Q: The target is a DUF2187 domain-containing protein from Enterococcus: MENITIGEKYVCQPVGASKPVIGVVEKLYVNTALIVVSSYEEEDQAQVEACNRRMIVSFNKICTQTNVA

The starting binder is an antibody Fv: VH: QVQLVQSGAEVKKPGSSVKVSCKASGGTFSRLRIHWVRQAPGQGLEYLGYIFIVDDLANYNEKFKGRVTITADKSTSTAYMELSSLRSEDTAVYYCARENVYSYSGSLDYWGQGTMVTVSS VL: DVVMTQSPLSLPVTLGQPASISCRSSQSLEEFEEVILLYWFQQRPGQSPRRLIYKVSNRDSGVPDRFSGSGSGTDFTLKISRVEAEDVGVYYCMQEFILRYTFGQGTKLEIK

Co-folded model of the target and the binder:
């Protein structure tokens, strides 16, 4: 499917965010990942804080290029 | 052989704290999430939280209102669970259990032997 | 929060007969096109829990084939085709989803 590594950062479009975020992958499921959000656009602050920075993201919404440090 | 070995039984007074250890062997500690579960006498299983060793981040059951702290020491391959402000209803067997984050089978595949914590005045 | 409800809570079974344990979740566990992460555990008297089933229906290594799991949506079942004396204990279902790990109340299986 794709080379998503637990513990690495990715640009993601998780469920509930209006803009892309940067998140660390904490767990992999079959079609989704659990991420811990490390940075986000201000308009998503309320949602990110409400979920304690933990969001779900489908694999096809994760950028797997290594442009993000 | 995968093993989780926990610290010995503890007797505590109300208002004090307890710290239970869970030493993991027989695998790669850095690939683990260590989970904590408790069981009061004659009662069912209750989930407490986990720590993911790679990022050293814990997650907790909200029921405990910040009374639980889960940590790990990579150098000794040991996870810890500390419960503060103990009450008599915290009397239980406390288990650690593991998850290999790269395993298909998921969570809680191996369990420690349990640690009895008795809270009495 | 997801609540997992087991029935029955006490299950006396004649040796060699089948047993069936139900687990119901308060919300569907089928979200985000994911596989359902539902587990079954066995706790024999005086022992730590042991995982029997993962992902609804997959037996762990060393678990006898008389144990089977099934279900979807909110309703899940653990079946033992022929109960043996060693099966005495308490059985728990558990769901896993996004920061949530919730056990059912347990079902005590006894030989009668």

Where do they meet?

A: The site covers target strands carrying Val24, Glu26, Lys27, Thr32, Leu34, Arg54 and Ile56, plus loop residues Ile6 and Tyr29. Binder residues are marked VH or VL, and numbering is sequential along each chain. Nothing here is measured in a lab: structures and outcomes alike are computed predictions.

Q: With the starting design as the baseline, what does VL Glu96Tyr do in the first round?

A: The modelled interaction gets weaker. This CDR-L3 glutamate forms a salt bridge with target Lys27, which neutral tyrosine cannot replace. That is the likely cause, though the variant cannot be placed reliably.

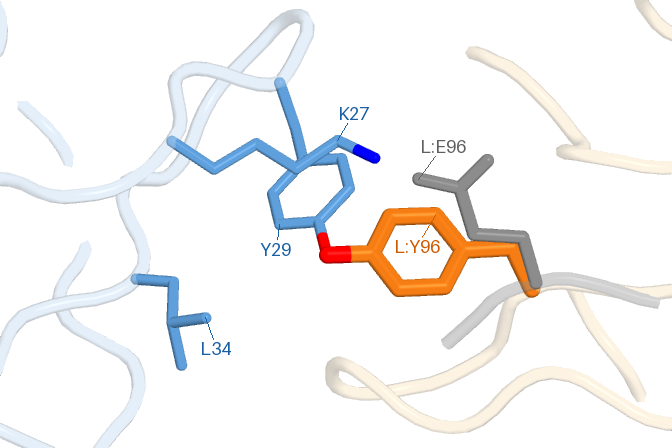
VL Glu96Tyr on the earlier pose, with the old side chain gray, the new one orange, and target Lys27, Tyr29 and Leu34 blue. The close-ups each come from a single predicted structure, whose polar contacts are dashed; some don't hold up in repeat predictions, and the text doesn't count them.

Q: What about VH Tyr50Asn + VL Leu99Phe?

A: The pair is predicted to be damaging. In the baseline, VH Tyr50 hydrogen-bonds to target Glu26 and VL Leu99 rests against target Arg54. Asparagine may be too short or phenylalanine too bulky, but the new arrangement is uncertain.

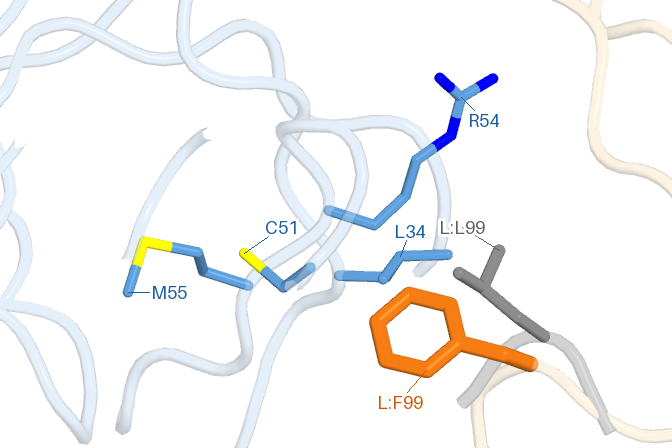
VL Leu99Phe near target Leu34, Cys51 and Arg54.

Q: And VH Tyr50His + VL Glu96Tyr?

A: Computed binding goes down. No dependable structure emerges, but the changes remove an acid paired with target Lys27 and shorten a hydrogen-bond partner of target Glu26.

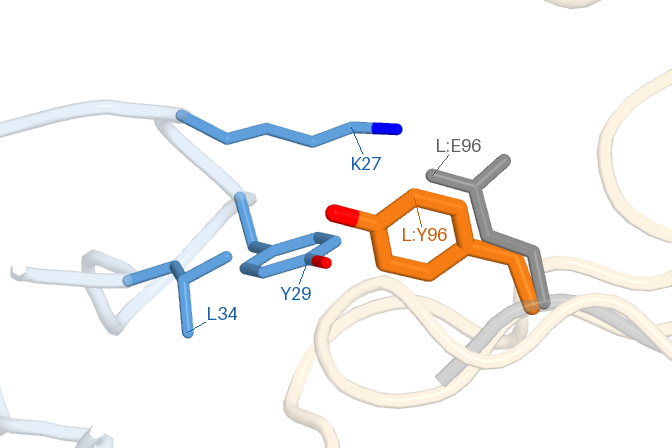
VL Glu96Tyr on the earlier pose, beside target Lys27, Tyr29 and Leu34.

Q: How does VH Phe52Leu + VL Ile98Leu fare?

A: It is predicted to be beneficial and becomes the baseline. VH Leu52 keeps the ring's contacts with target Ile6 and Glu26, while VL Leu98 reaches target Leu34 as well as Ile56. Nearby, VH Asn59 gains a hydrogen bond to target Arg54, while VH Tyr50 and Ala58 lose theirs to the target. A closer hydrophobic fit is plausible, but neither change can be credited alone.

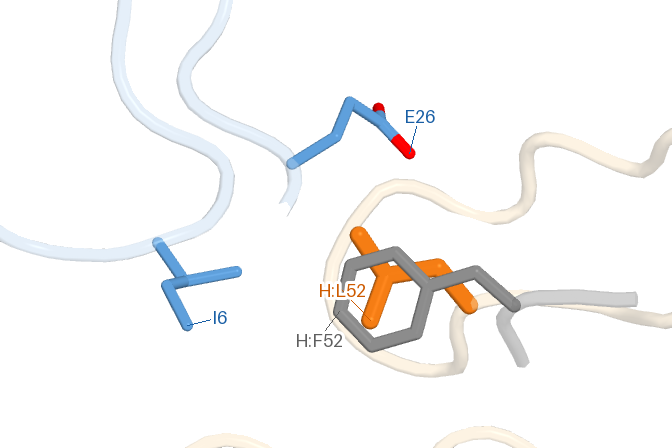
VH Phe52Leu beside target Ile6 and Glu26.

Q: What comes of VH Leu52Val + VH Val54Tyr + VH Asp55Pro + VL Glu34Gln?

A: The set is predicted to diminish binding. Beforehand, VH Leu52 and Val54 touch target Ile6, and VL Glu34 hydrogen-bonds to the target backbone from Val30 to Thr32. Reshaping CDR-H2 might disturb that packing, but the new geometry is unresolved.

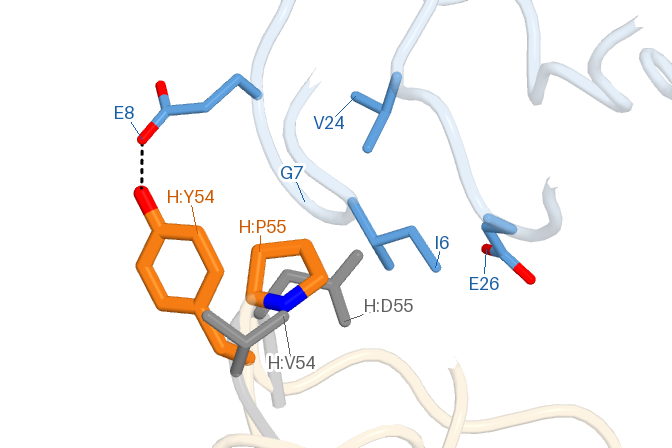
VH Val54Tyr + VH Asp55Pro near target Ile6, Gly7, Val24 and Glu26.

Q: And VH Arg33Trp + VL Leu99Trp?

A: Computed binding goes down sharply. VH Arg33 in CDR-H1 donates a hydrogen bond to the backbone of target Glu26, and VL Leu99 now lies against target Lys27 and Leu34. The tryptophans may forfeit that bond and crowd the site, although their positions are doubtful.

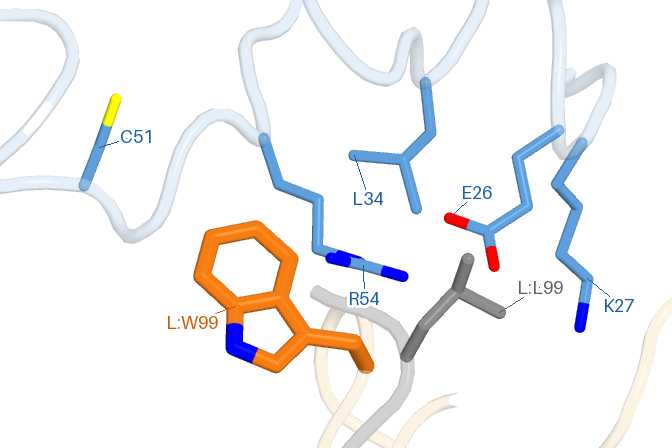
VL Leu99Trp near target Glu26, Lys27 and Leu34.

Q: What happens with VH Asp55Ala + VH Leu57Ile + VL Val35Tyr + VL Leu37Ile?

A: The modelled interaction gets stronger, and all four carry forward. VH Ala55 removes a negative charge near target Glu26, and VH Ile57 settles against target Val24. In CDR-L1, where valine has no lasting contact, VL Tyr35 meets target Tyr29 and Ile56 and hydrogen-bonds to target Thr32. VL Ile37 only grazes target Tyr29, which the leucine contacts more fully. Less repulsion and new aromatic packing could both contribute.

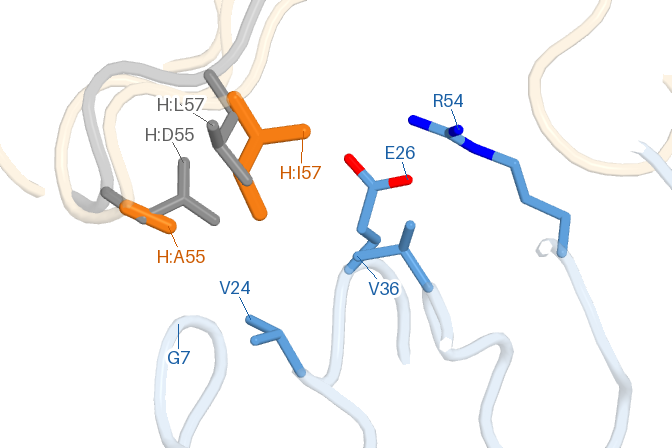
VH Asp55Ala + VH Leu57Ile near target Gly7, Val24 and Glu26.

Q: How about VH Ile53Pro + VH Ser105Asp + VL Tyr35Val + VL Leu98Ile?

A: This round is predicted to be neutral, so the baseline stays. Neither VH position engages the target steadily, before or after. VL Val35 retains only target Tyr29, and VL Ile98 only target Leu34. New packing of VH Tyr50 and Ile57 against target Glu26 may offset the losses.

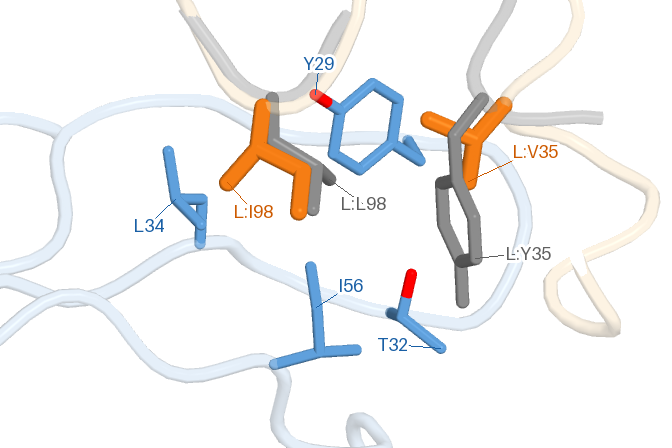
VL Leu98Ile + VL Tyr35Val beside target Tyr29, Thr32, Leu34 and Ile56.

Q: What does VL Val56Thr do?

A: It is predicted to boost binding and joins the baseline. Neither side chain at this CDR-L2 position holds a target contact, so there is no direct explanation. The effect may be indirect, as VH Tyr50 gains packing with target Glu26, and VL Phe32 with target Ile56.

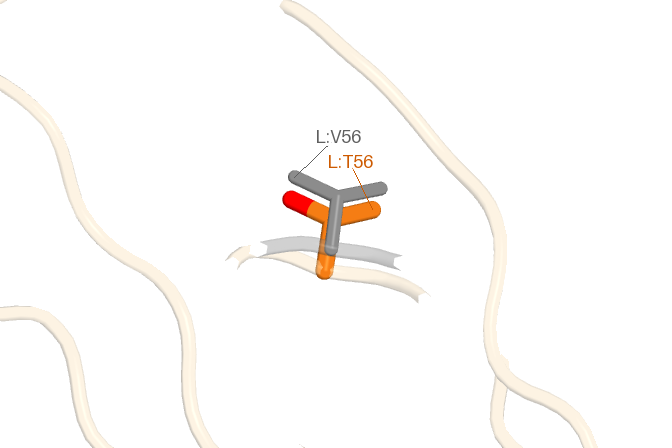
VL Val56Thr, with no target residue close enough to draw.

Q: And VH Asn59Gly + VL Leu99Tyr?

A: The pair is predicted to be tolerated but is not kept. VH Gly59 largely gives up the asparagine's contact with target Arg54, which VL Tyr99 touches in place of target Glu26, Lys27 and Leu34. VH Glu99 loses its salt bridge to target Lys27, perhaps balanced by a new hydrogen bond from VH Tyr50 to target Arg54.

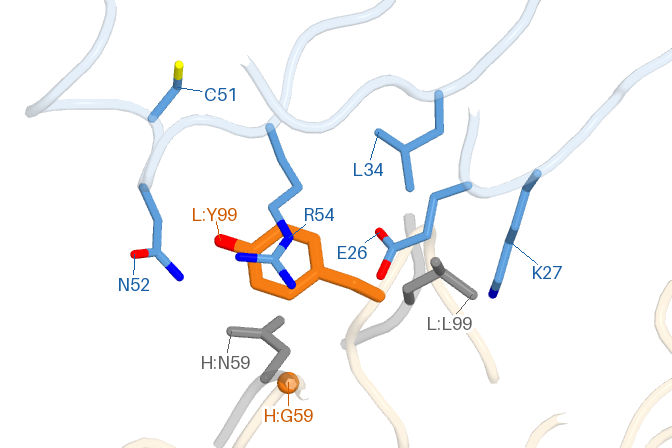
VL Leu99Tyr + VH Asn59Gly near target Glu26, Lys27, Leu34 and Arg54.

Q: What about VH Ala58Thr?

A: Computed binding stays about level, and the baseline stands. Alanine only brushes target Arg54, whereas threonine hydrogen-bonds to it through the binder's backbone. An added bond need not bring a net gain.

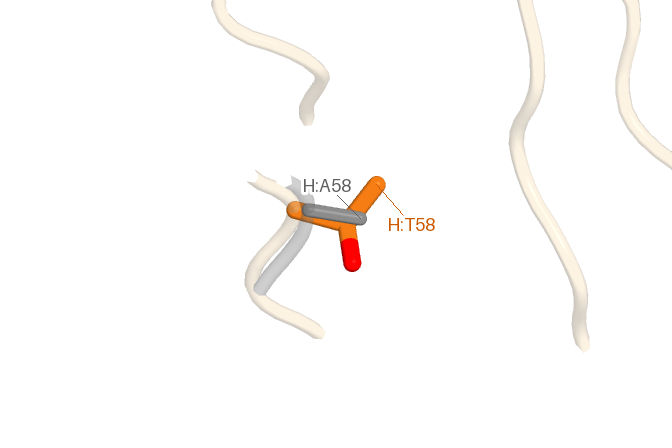
VH Ala58Thr, with no target residue drawn.

Q: How does VL Glu96Trp turn out?

A: It is predicted to be strongly deleterious. A large neutral ring replaces the acid that pairs with target Lys27. The variant has no trustworthy placement, but, as with tyrosine, the lost charge is a likely cause.

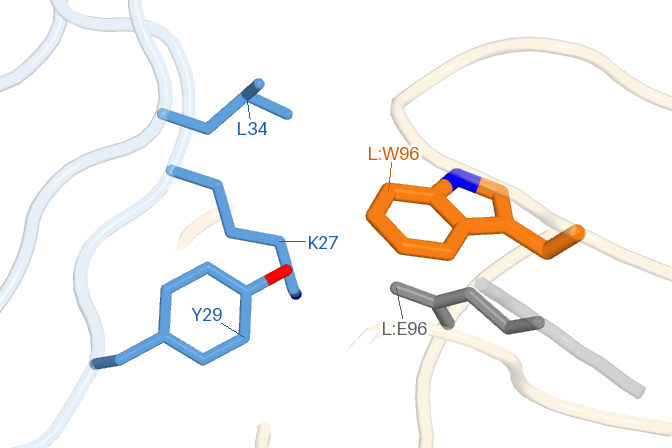
VL Glu96Trp beside target Lys27, Tyr29 and Leu34.

Q: And VH Leu52His + VH Asn59Arg?

A: The modelled interaction gets weaker. VH His52 gains a hydrogen bond to target Glu26 but drops leucine's contact with target Ile6. VH Arg59 bonds to the backbone of target Asn52, yet puts a positive charge against target Arg54. That repulsion and the accompanying loss of the VH Glu99 salt bridge may outweigh the new bonds.

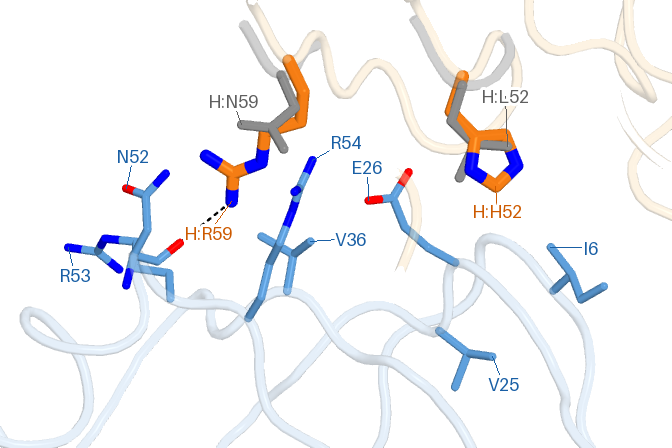
VH Leu52His + VH Asn59Arg near target Ile6, Glu26, Asn52 and Arg54.

Q: What follows from VH Ala55Asp + VL Phe32His + VL Tyr35Gly + VL Leu98Ile?

A: Computed binding goes down steeply. The acid returns beside target Glu26, and VH Tyr50 loses its hold there. VL His32 scarcely reaches target Ile56, VL Gly35 loses all the tyrosine's contacts, and VL Ile98 keeps only target Leu34. Since trimming VL positions 35 and 98 is tolerated in an earlier combination, the charge, the histidine or the deeper cut to glycine may matter more.

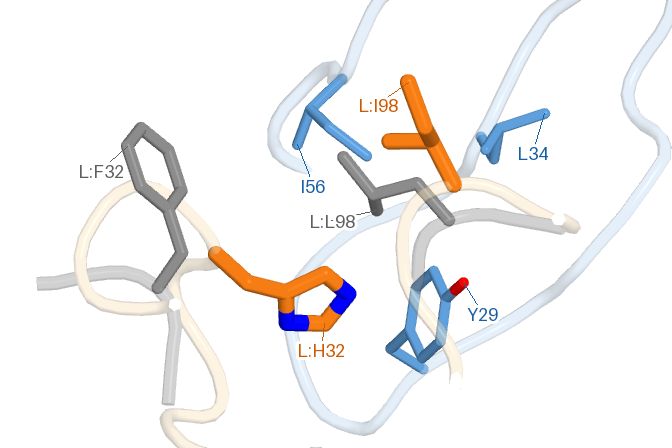
VL Leu98Ile + VL Phe32His beside target Tyr29, Leu34 and Ile56.

Q: How about VH Asp56Gly + VH Ala58Thr?

A: The predicted effect is neutral, and neither is retained. VH position 56 has no regular target partner in either form, and VH Thr58 again makes its backbone hydrogen bond to target Arg54.

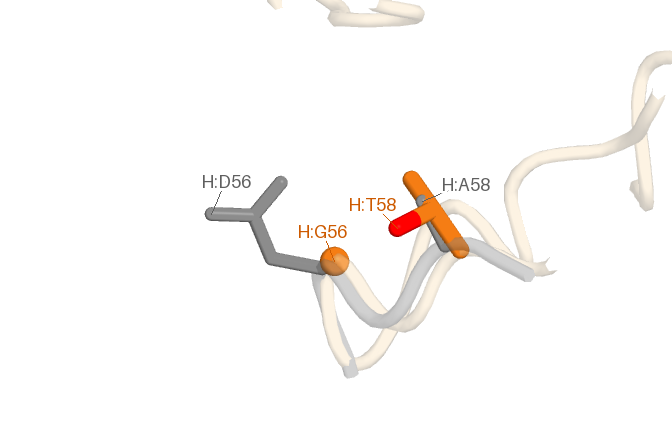
VH Ala58Thr + VH Asp56Gly, with no target residue drawn.

Q: And VH Tyr102Trp + VL Glu96Pro + VL Leu99Ile + VL Arg100Tyr?

A: Together they are predicted to be severely damaging. In the baseline, VH Tyr102 in CDR-H3 leans on target Ile6, VL Glu96 and Leu99 engage target Lys27, and VL Arg100 skims target Cys51. Proline removes the salt bridge and may distort CDR-L3, though the structure is too uncertain to assign blame.

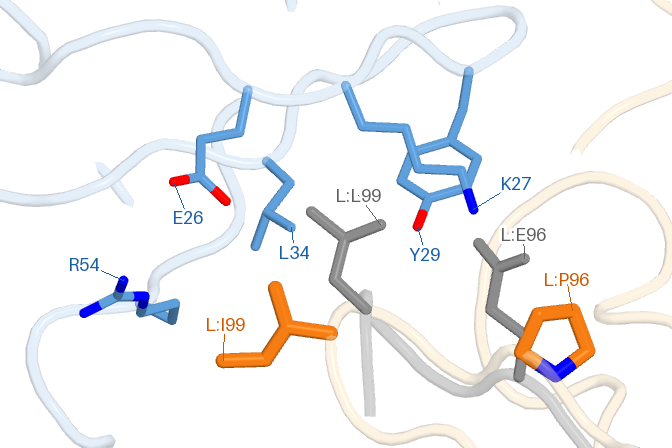
VL Leu99Ile + VL Glu96Pro near target Glu26, Lys27 and Leu34.

Q: Which design comes out best overall?

A: The baseline reached with VL Val56Thr, which also carries VH Phe52Leu + VH Asp55Ala + VH Leu57Ile + VL Val35Tyr + VL Leu37Ile + VL Ile98Leu. Its interface is confidently predicted, and its modelled interaction is far stronger than the starting design's.

Its sequence is: VH: QVQLVQSGAEVKKPGSSVKVSCKASGGTFSRLRIHWVRQAPGQGLEYLGYILIVADIANYNEKFKGRVTITADKSTSTAYMELSSLRSEDTAVYYCARENVYSYSGSLDYWGQGTMVTVSS VL: DVVMTQSPLSLPVTLGQPASISCRSSQSLEEFEEYIILYWFQQRPGQSPRRLIYKTSNRDSGVPDRFSGSGSGTDFTLKISRVEAEDVGVYYCMQEFLLRYTFGQGTKLEIK

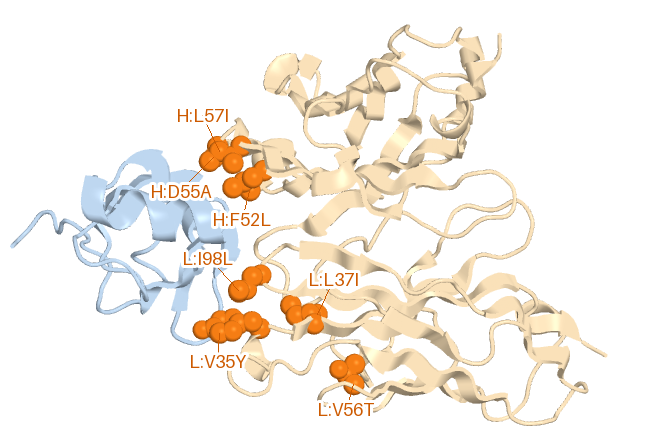
The final complex, with the target pale blue, the binder pale orange and the changed side chains as orange spheres.

Q: What does this target want from a binder?

A: The predictions favor acids at VL 96 and VH 99 around target Lys27, with stronger evidence for VL Glu96. At target Glu26, they favor hydrogen bonds from VH Arg33 and Tyr50, with a small neutral residue at VH 55.

Nonpolar packing completes the modelled interface: VH Leu52, Val101 and Tyr102 on target Ile6, VH Ile57 on target Val24, and VL Phe32, Tyr35, Leu98 and Leu99 across target Tyr29, Leu34 and Ile56.

The clearest thing to avoid is an aromatic residue in place of VL Glu96. From combined changes only, the predictions also disfavor an acid at VH 55, arginine at VH 59 facing target Arg54, shorter side chains at VH 50, paired tryptophans at VH 33 and VL 99, and giving up VL Phe32 and Tyr35 together.